Student: The target is a metallopeptidase from unclassified Caudoviricetes, possibly just one domain: MLELKTTIQVKIHNNTYNVHLVDEHSKYLIMDDGETHCGITNFVTKNIYIRNDLNDDSLKYTLYHEITHAYIESYGLLQVDWDDEIVADFVANYMIDIFKTIDEITSKLRKVVVNYETNKKKNNKHNF

The starting nanobody, numbered sequentially, is: EVQLVESGGGLVQAGGSLRLSCVASGISASELDVAWYRQPPGNERDWVATILEGDLFYADSVKGRFTVSRDNAKNTLYLQMNSLEPEDTATYYCWDEWREIWGQGTLVTVSS

Co-folded model of the target and the binder:
Amino acid sequence: MLELKTTIQVKIHNNTYNVHLVDEHSKYLIMDDGETHCGITNFVTKNIYIRNDLNDDSLKYTLYHEITHAYIESYGLLQVDWDDEIVADFVANYMIDIFKTIDEITSKLRKVVVNYETNKKKNNKHNF
Amino acid sequence: EVQLVESGGGLVQAGGSLRLSCVASGISASELDVAWYRQPPGNERDWVATILEGDLFYADSVKGRFTVSRDNAKNTLYLQMNSLEPEDTATYYCWDEWREIWGQGTLVTVSS
Repeated sequence: MLELKTTIQVKIHNNTYNVHLVDEHSKYLIMDDGETHCGITNFVTKNIYIRNDLNDDSLKYTLYHEITHAYIESYGLLQVDWDDEIVADFVANYMIDIFKTIDEITSKLRKVVVNYETNKKKNNKHNF
Repeated sequence: EVQLVESGGGLVQAGGSLRLSCVASGISASELDVAWYRQPPGNERDWVATILEGDLFYADSVKGRFTVSRDNAKNTLYLQMNSLEPEDTATYYCWDEWREIWGQGTLVTVSS
């Protein structure tokens, strides 16, 4: 990834989340344990922070992880005693929606990257 | 205690401009991570723009029309709104991203 700083909005149930790509040193990537994470979901502010230096595989993994947190919270499933039946039902109910949300994010990110690279190439214009 | 107070709302014709202010007290504006939200009449609050650690982020619907800035001498953050349309009609709020504190809001009405 090009270490891009951008925000993509997505709807998850009744919540609109902002997905912010931020610098790897951002304080918004540090949990209460003091460790820096690849991504963090804040359920109160409806913000997801993702470090902007991840390769494609790590970015996808991180998006699935954080977007799934947002789905679990948005549907009121944080406090249930998770077992294999609840996992099976969660996947059956939400897997397609989670995939569509991540596809929306990655599609929008590709457009942002293309626009960024196009603007960078304009610095070769001497006719202005 | 940290407080945020919005001002600068009012009635404006379509195509016009307004500048909203978010005055901070209890903290320097240079240390704030602030988001602007708006709530259209009868609708949910929508994200507009954010300053996070000096970096600026904008919703697609306002890119190129709205600009966030800061005046440290006045301890104030601004939202400059250009090319306003009736769909921009809303109560605008500033929000402290880190401390999770809302301002009281300022109403913007854009007439056609």

Tutor: All structures and binding changes here are computed predictions, unconfirmed by measurement.

Student: How do L52I, E97Q and W98F affect recognition? Binder L52 in CDR2 touches target Y28 and Y49. In CDR3, E97 hydrogen-bonds to target N47 and Y49, and W98 rests against target K27 and Y28.

Tutor: Predicted recognition improves, making this the baseline. The old contacts at these positions survive, I52 and Q97 both reach target H20, and F98's backbone hydrogen-bonds to target Y28. These additions may help, but no single mutation can take the credit.

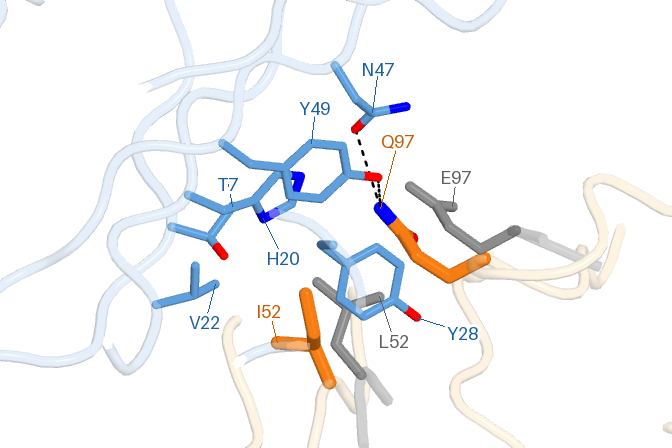
E97Q and L52I near target H20, Y28 and Y49, with old side chains gray, new ones orange and target residues blue. The close-ups each come from a single predicted structure, whose polar contacts are dashed; the description keeps to bonds found in a majority of the models.

Student: Do D33N and D55A weaken binding? Binder D33 in CDR1 forms a salt bridge with target K27 and hydrogen-bonds to target Y28, while D55 in CDR2 pairs with target K5.

Tutor: Yes, predicted binding drops sharply, and no reliable pose emerges. Removing two negative charges that face lysines is the likely cause.

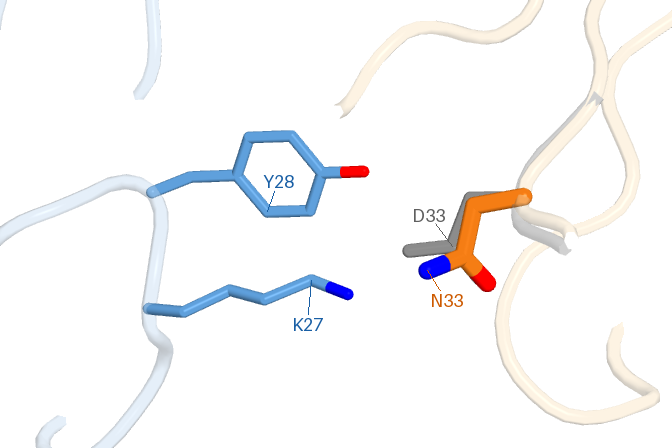
D33N beside target K27 and Y28, overlaid on the earlier pose.

Student: How does a design with I52L and W95M compare with the baseline? I52 touches target H20, Y28 and Y49, and W95 in CDR3 touches target T45.

Tutor: It outperforms the baseline in predicted affinity and replaces it. L52 keeps target H20 and Y28, and M95 still meets target T45. Binder E53 regains a hydrogen bond to target K27's backbone, while Q97 loses its bond to target N47. The contacts don't clearly explain the gain.

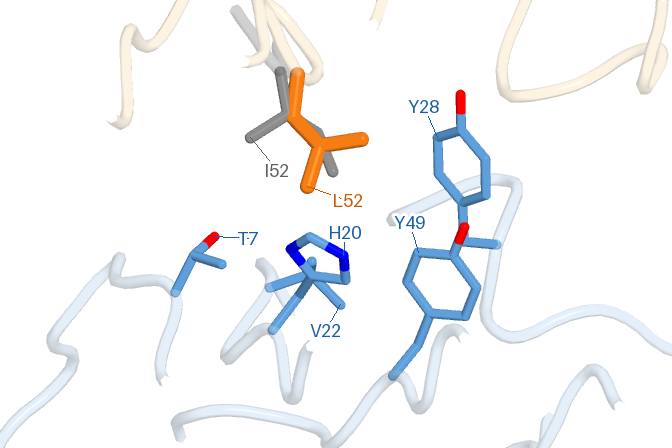
I52L among target H20, Y28 and Y49.

Student: What do L52W, F98Y and E100Q do to recognition? L52 and F98 both contact target Y28, and E100 in CDR3 now hydrogen-bonds to target N42 while touching target T45.

Tutor: Predicted recognition suffers badly. W52 additionally reaches target K5 and V22, but the bonds from positions 98 and 100 vanish, and E53 loses several contacts while pairing with target K5. The bulky tryptophan may displace its neighbour, though any of the three could contribute.

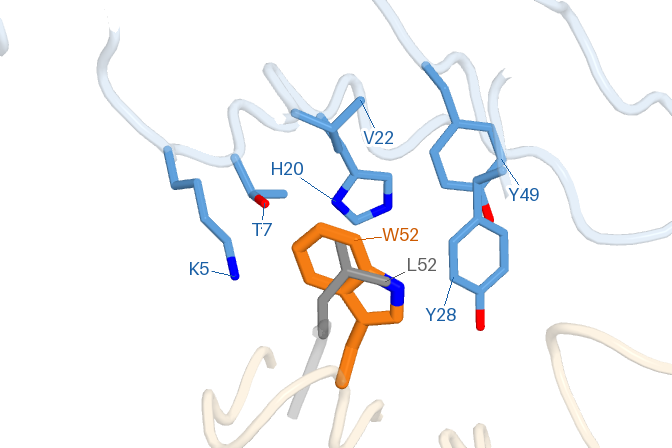
L52W near target K5, H20, V22 and Y28.

Student: Does D55L alone, replacing the partner of target K5, weaken binding?

Tutor: Yes, greatly, in the prediction. Leucine touches the lysine but cannot form a salt bridge, and E53 loses its bond to target K27's backbone. Charge pairing seems to matter more here than mere contact.

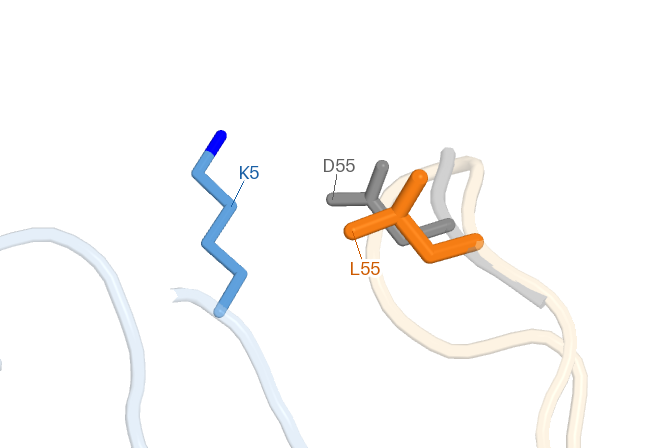
D55L beside target K5.

Student: How does combining E53F, D55L and F98W compare? E53 in CDR2 hydrogen-bonds to target S26 and K27's backbone, D55 pairs with target K5, and F98 lies against target K27 and Y28.

Tutor: Its predicted affinity falls far short, with no dependable pose. D55L is already costly alone, and phenylalanine cannot make E53's side-chain hydrogen bonds, which may add to the damage.

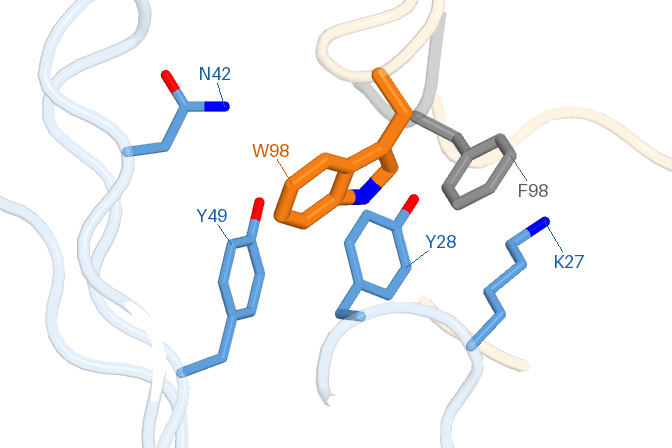
F98W near target K27 and Y28, overlaid on the earlier pose.

Student: How is recognition affected by Q97E, F98Y and E100R? Q97 bonds to target H20 and Y49, F98 to target Y28, and E100 to target N42.

Tutor: Modelled recognition is much poorer. Y98 preserves its contacts, but E97 trades target H20 for N47, and R100 touches target V44 and T45 without bonding to N42. Losing the H20 and N42 bonds plausibly hurts.

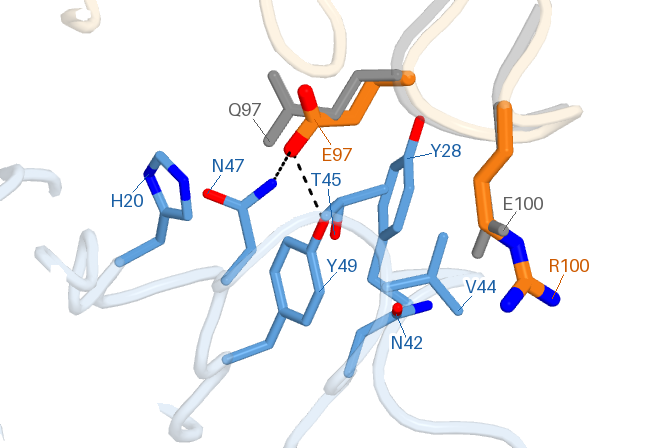
Q97E and E100R around target H20, N42, V44, T45, N47 and Y49.

Student: Do E53Y and Q97R weaken binding? E53 bonds to target S26 and K27, and Q97 to target H20 and Y49.

Tutor: Yes, predicted binding is far weaker, and the pose is uncertain. Both replacements are larger and may not fit these polar contacts flanking target Y28.

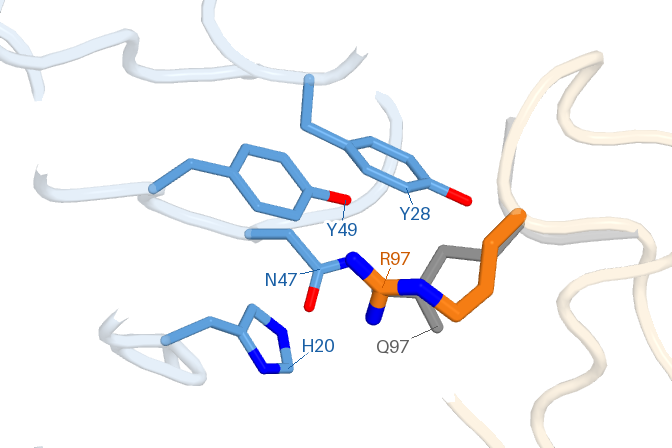
Q97R near target H20, Y28, N47 and Y49, overlaid on the earlier pose.

Student: Where do E53I and F98S leave affinity? Both original residues contact target K27 and Y28.

Tutor: Far below the baseline, by prediction, without a trustworthy pose. Isoleucine has no polar side-chain group and serine has no ring, so the design probably loses hydrogen bonding and packing together.

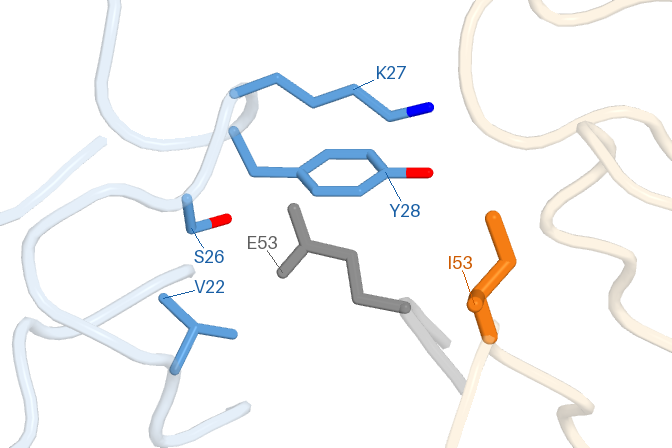
E53I near target S26, K27 and Y28, overlaid on the earlier pose.

Student: What does F57R do for recognition? F57 in CDR2 lies along target K5, T6 and T7.

Tutor: Predicted recognition improves, and this becomes the baseline. Arginine retains those contacts and adds hydrogen bonds to target T7 and the backbones of target T6 and L21. Its long chain apparently supplies the packing, while its tip reaches polar groups that phenylalanine cannot bond to.

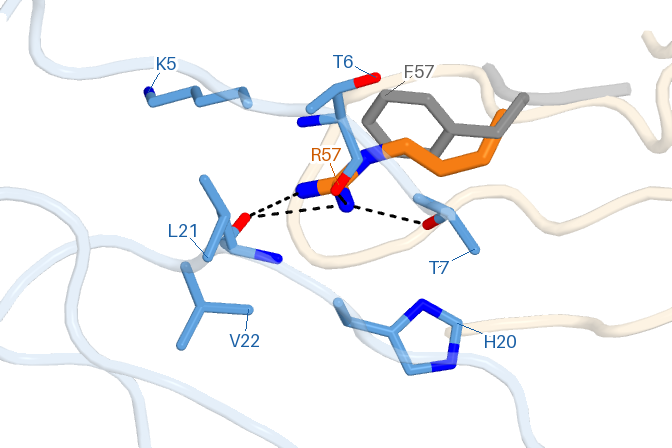
F57R beside target K5, T6, T7 and L21.

Student: Does R57Q, at that contact with target T6, T7 and L21, weaken binding?

Tutor: Yes, it is expected to. Glutamine bonds to target T6 and the backbone of target L4, but loses the bonds to T7 and L21. Despite new polar contacts from binder D55 and D60, the shorter side chain seems unable to replace arginine's bridge to L21.

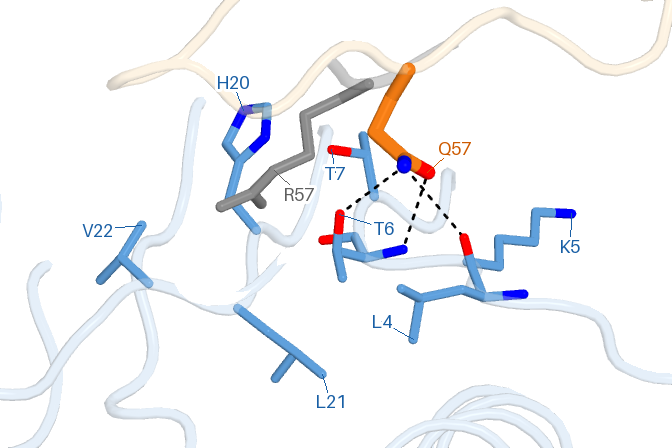
R57Q near target L4, T6, T7 and L21.

Student: How does E100Q alone compare? E100 bonds to target N42 and touches target T45.

Tutor: It falls far short in predicted affinity, and no convincing pose is found. Glutamine is nearly the same size, so the charged carboxylate, a stronger hydrogen-bond acceptor, probably matters.

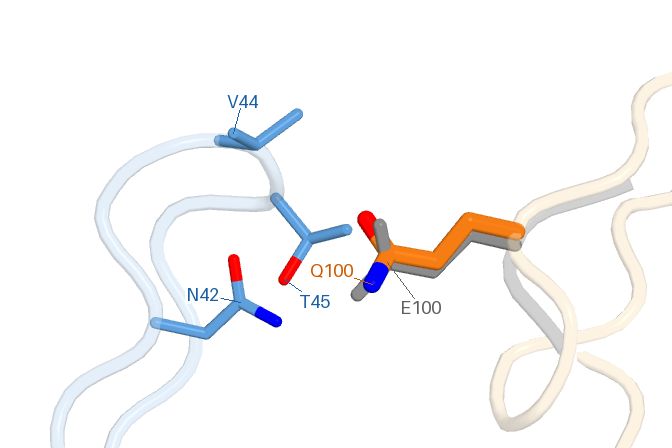
E100Q near target N42, V44 and T45, overlaid on the earlier pose.

Student: How do D55E and R57Y affect recognition? D55 pairs with target K5, and R57 bonds to target T6, T7 and L21.

Tutor: Predicted recognition suffers. Both still touch the target, but the salt bridge and all of position 57's hydrogen bonds disappear. Glutamate keeps the charge, so side-chain length may also matter at 55.

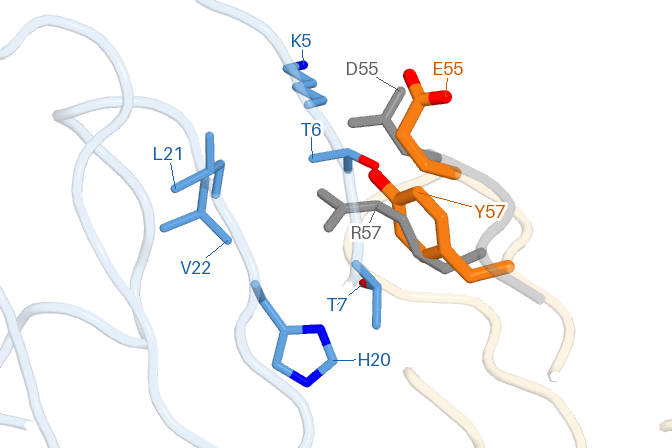
R57Y and D55E near target K5, T6, T7 and L21.

Student: Do L52R and F98S weaken binding? L52 now touches target H20, Y28 and Y49, and F98 touches target K27 and Y28.

Tutor: Yes, severely in the prediction, leaving no credible pose. Putting a charge among those rings while removing F98's ring probably disrupts the packing around target Y28.

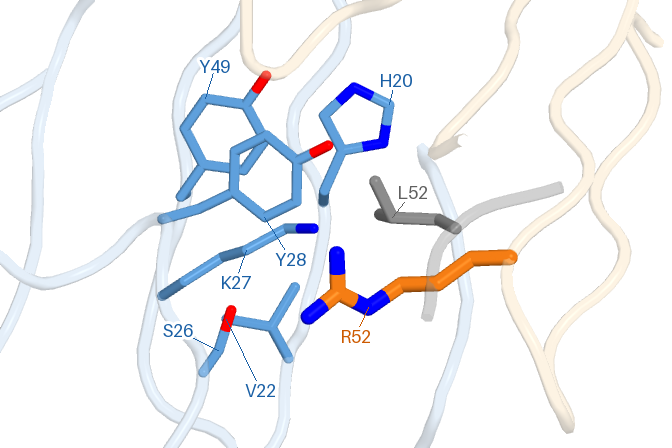
L52R among target H20, Y28 and Y49, overlaid on the earlier pose.

Student: How does R57P compare, replacing the arginine along target K5, T6 and T7?

Tutor: Its computed affinity is far lower. Proline touches only target T7 and makes none of arginine's hydrogen bonds. It probably lacks the reach, and may also distort the binder's backbone.

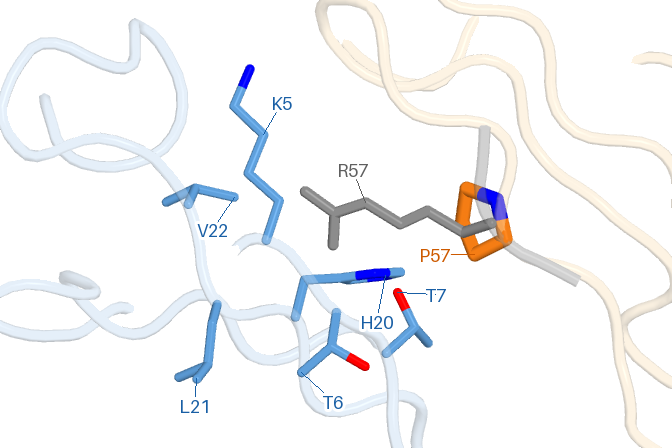
R57P near target K5, T6, T7 and L21.

Student: What happens to recognition with L52I and E100D? L52 touches target H20, Y28 and Y49, and E100 bonds to target N42.

Tutor: It is predicted to decline steeply. I52 loses target Y49, and D100 keeps target T45 but loses N42. Since an earlier baseline accommodates I52, I suspect the aspartate is too short, though this design doesn't isolate it.

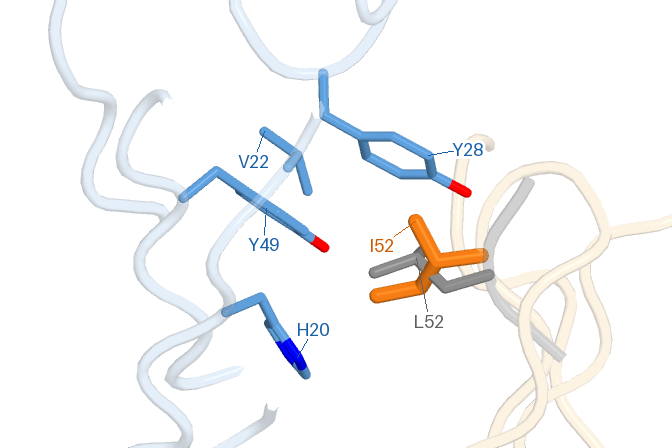
L52I near target H20, Y28 and Y49.

Student: Do D55I and R57W weaken binding? D55 pairs with target K5, and R57 bonds to target T6, T7 and L21.

Tutor: Yes, predicted binding is much weaker. I55 touches target K5 and W57 touches target T6 and T7, but their polar bonds are gone, and framework W47 loses target T7. Hydrophobic bulk seems a poor substitute here.

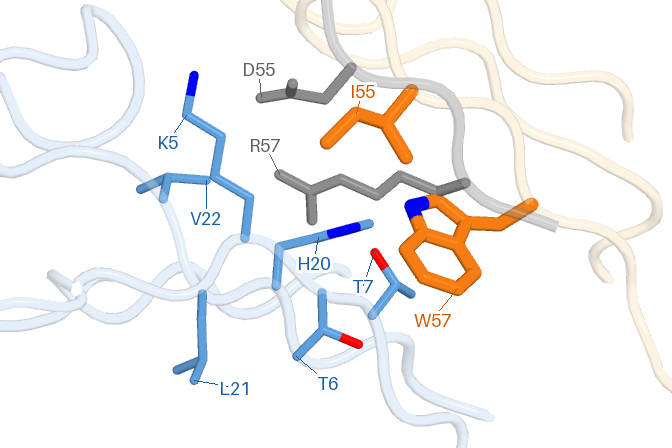
R57W and D55I near target K5, T6, T7 and L21.

Student: Which design is best overall?

Tutor: The one carrying F57R, W95M, E97Q and W98F, with a confidently modelled interface and far better predicted binding than the start: EVQLVESGGGLVQAGGSLRLSCVASGISASELDVAWYRQPPGNERDWVATILEGDLRYADSVKGRFTVSRDNAKNTLYLQMNSLEPEDTATYYCMDQFREIWGQGTLVTVSS

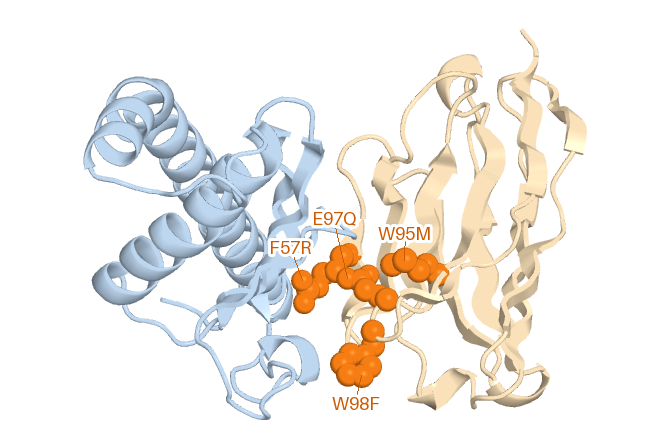
The final complex, with the target pale blue, the binder pale orange and side chains differing from the start as orange spheres.

Student: What does this target want from a binder?

Tutor: The predictions favor leucine at 52 and phenylalanine at 98 against target Y28, with D33 and E53 bonding around target S26, K27 and Y28, and Q97 bonding to target H20 and Y49. Those preferences come from combined mutations, so they are tentative, as is methionine at 95. Framework W47, never varied, covers target T7, Q9 and N18.

Single mutations give firmer support for aspartate at 55 facing target K5, arginine at 57 reaching target T6, T7 and L21, and glutamate at 100 facing target N42. The predictions argue against neutralising those acids, changing their length, or trading polar bonds for hydrophobic bulk.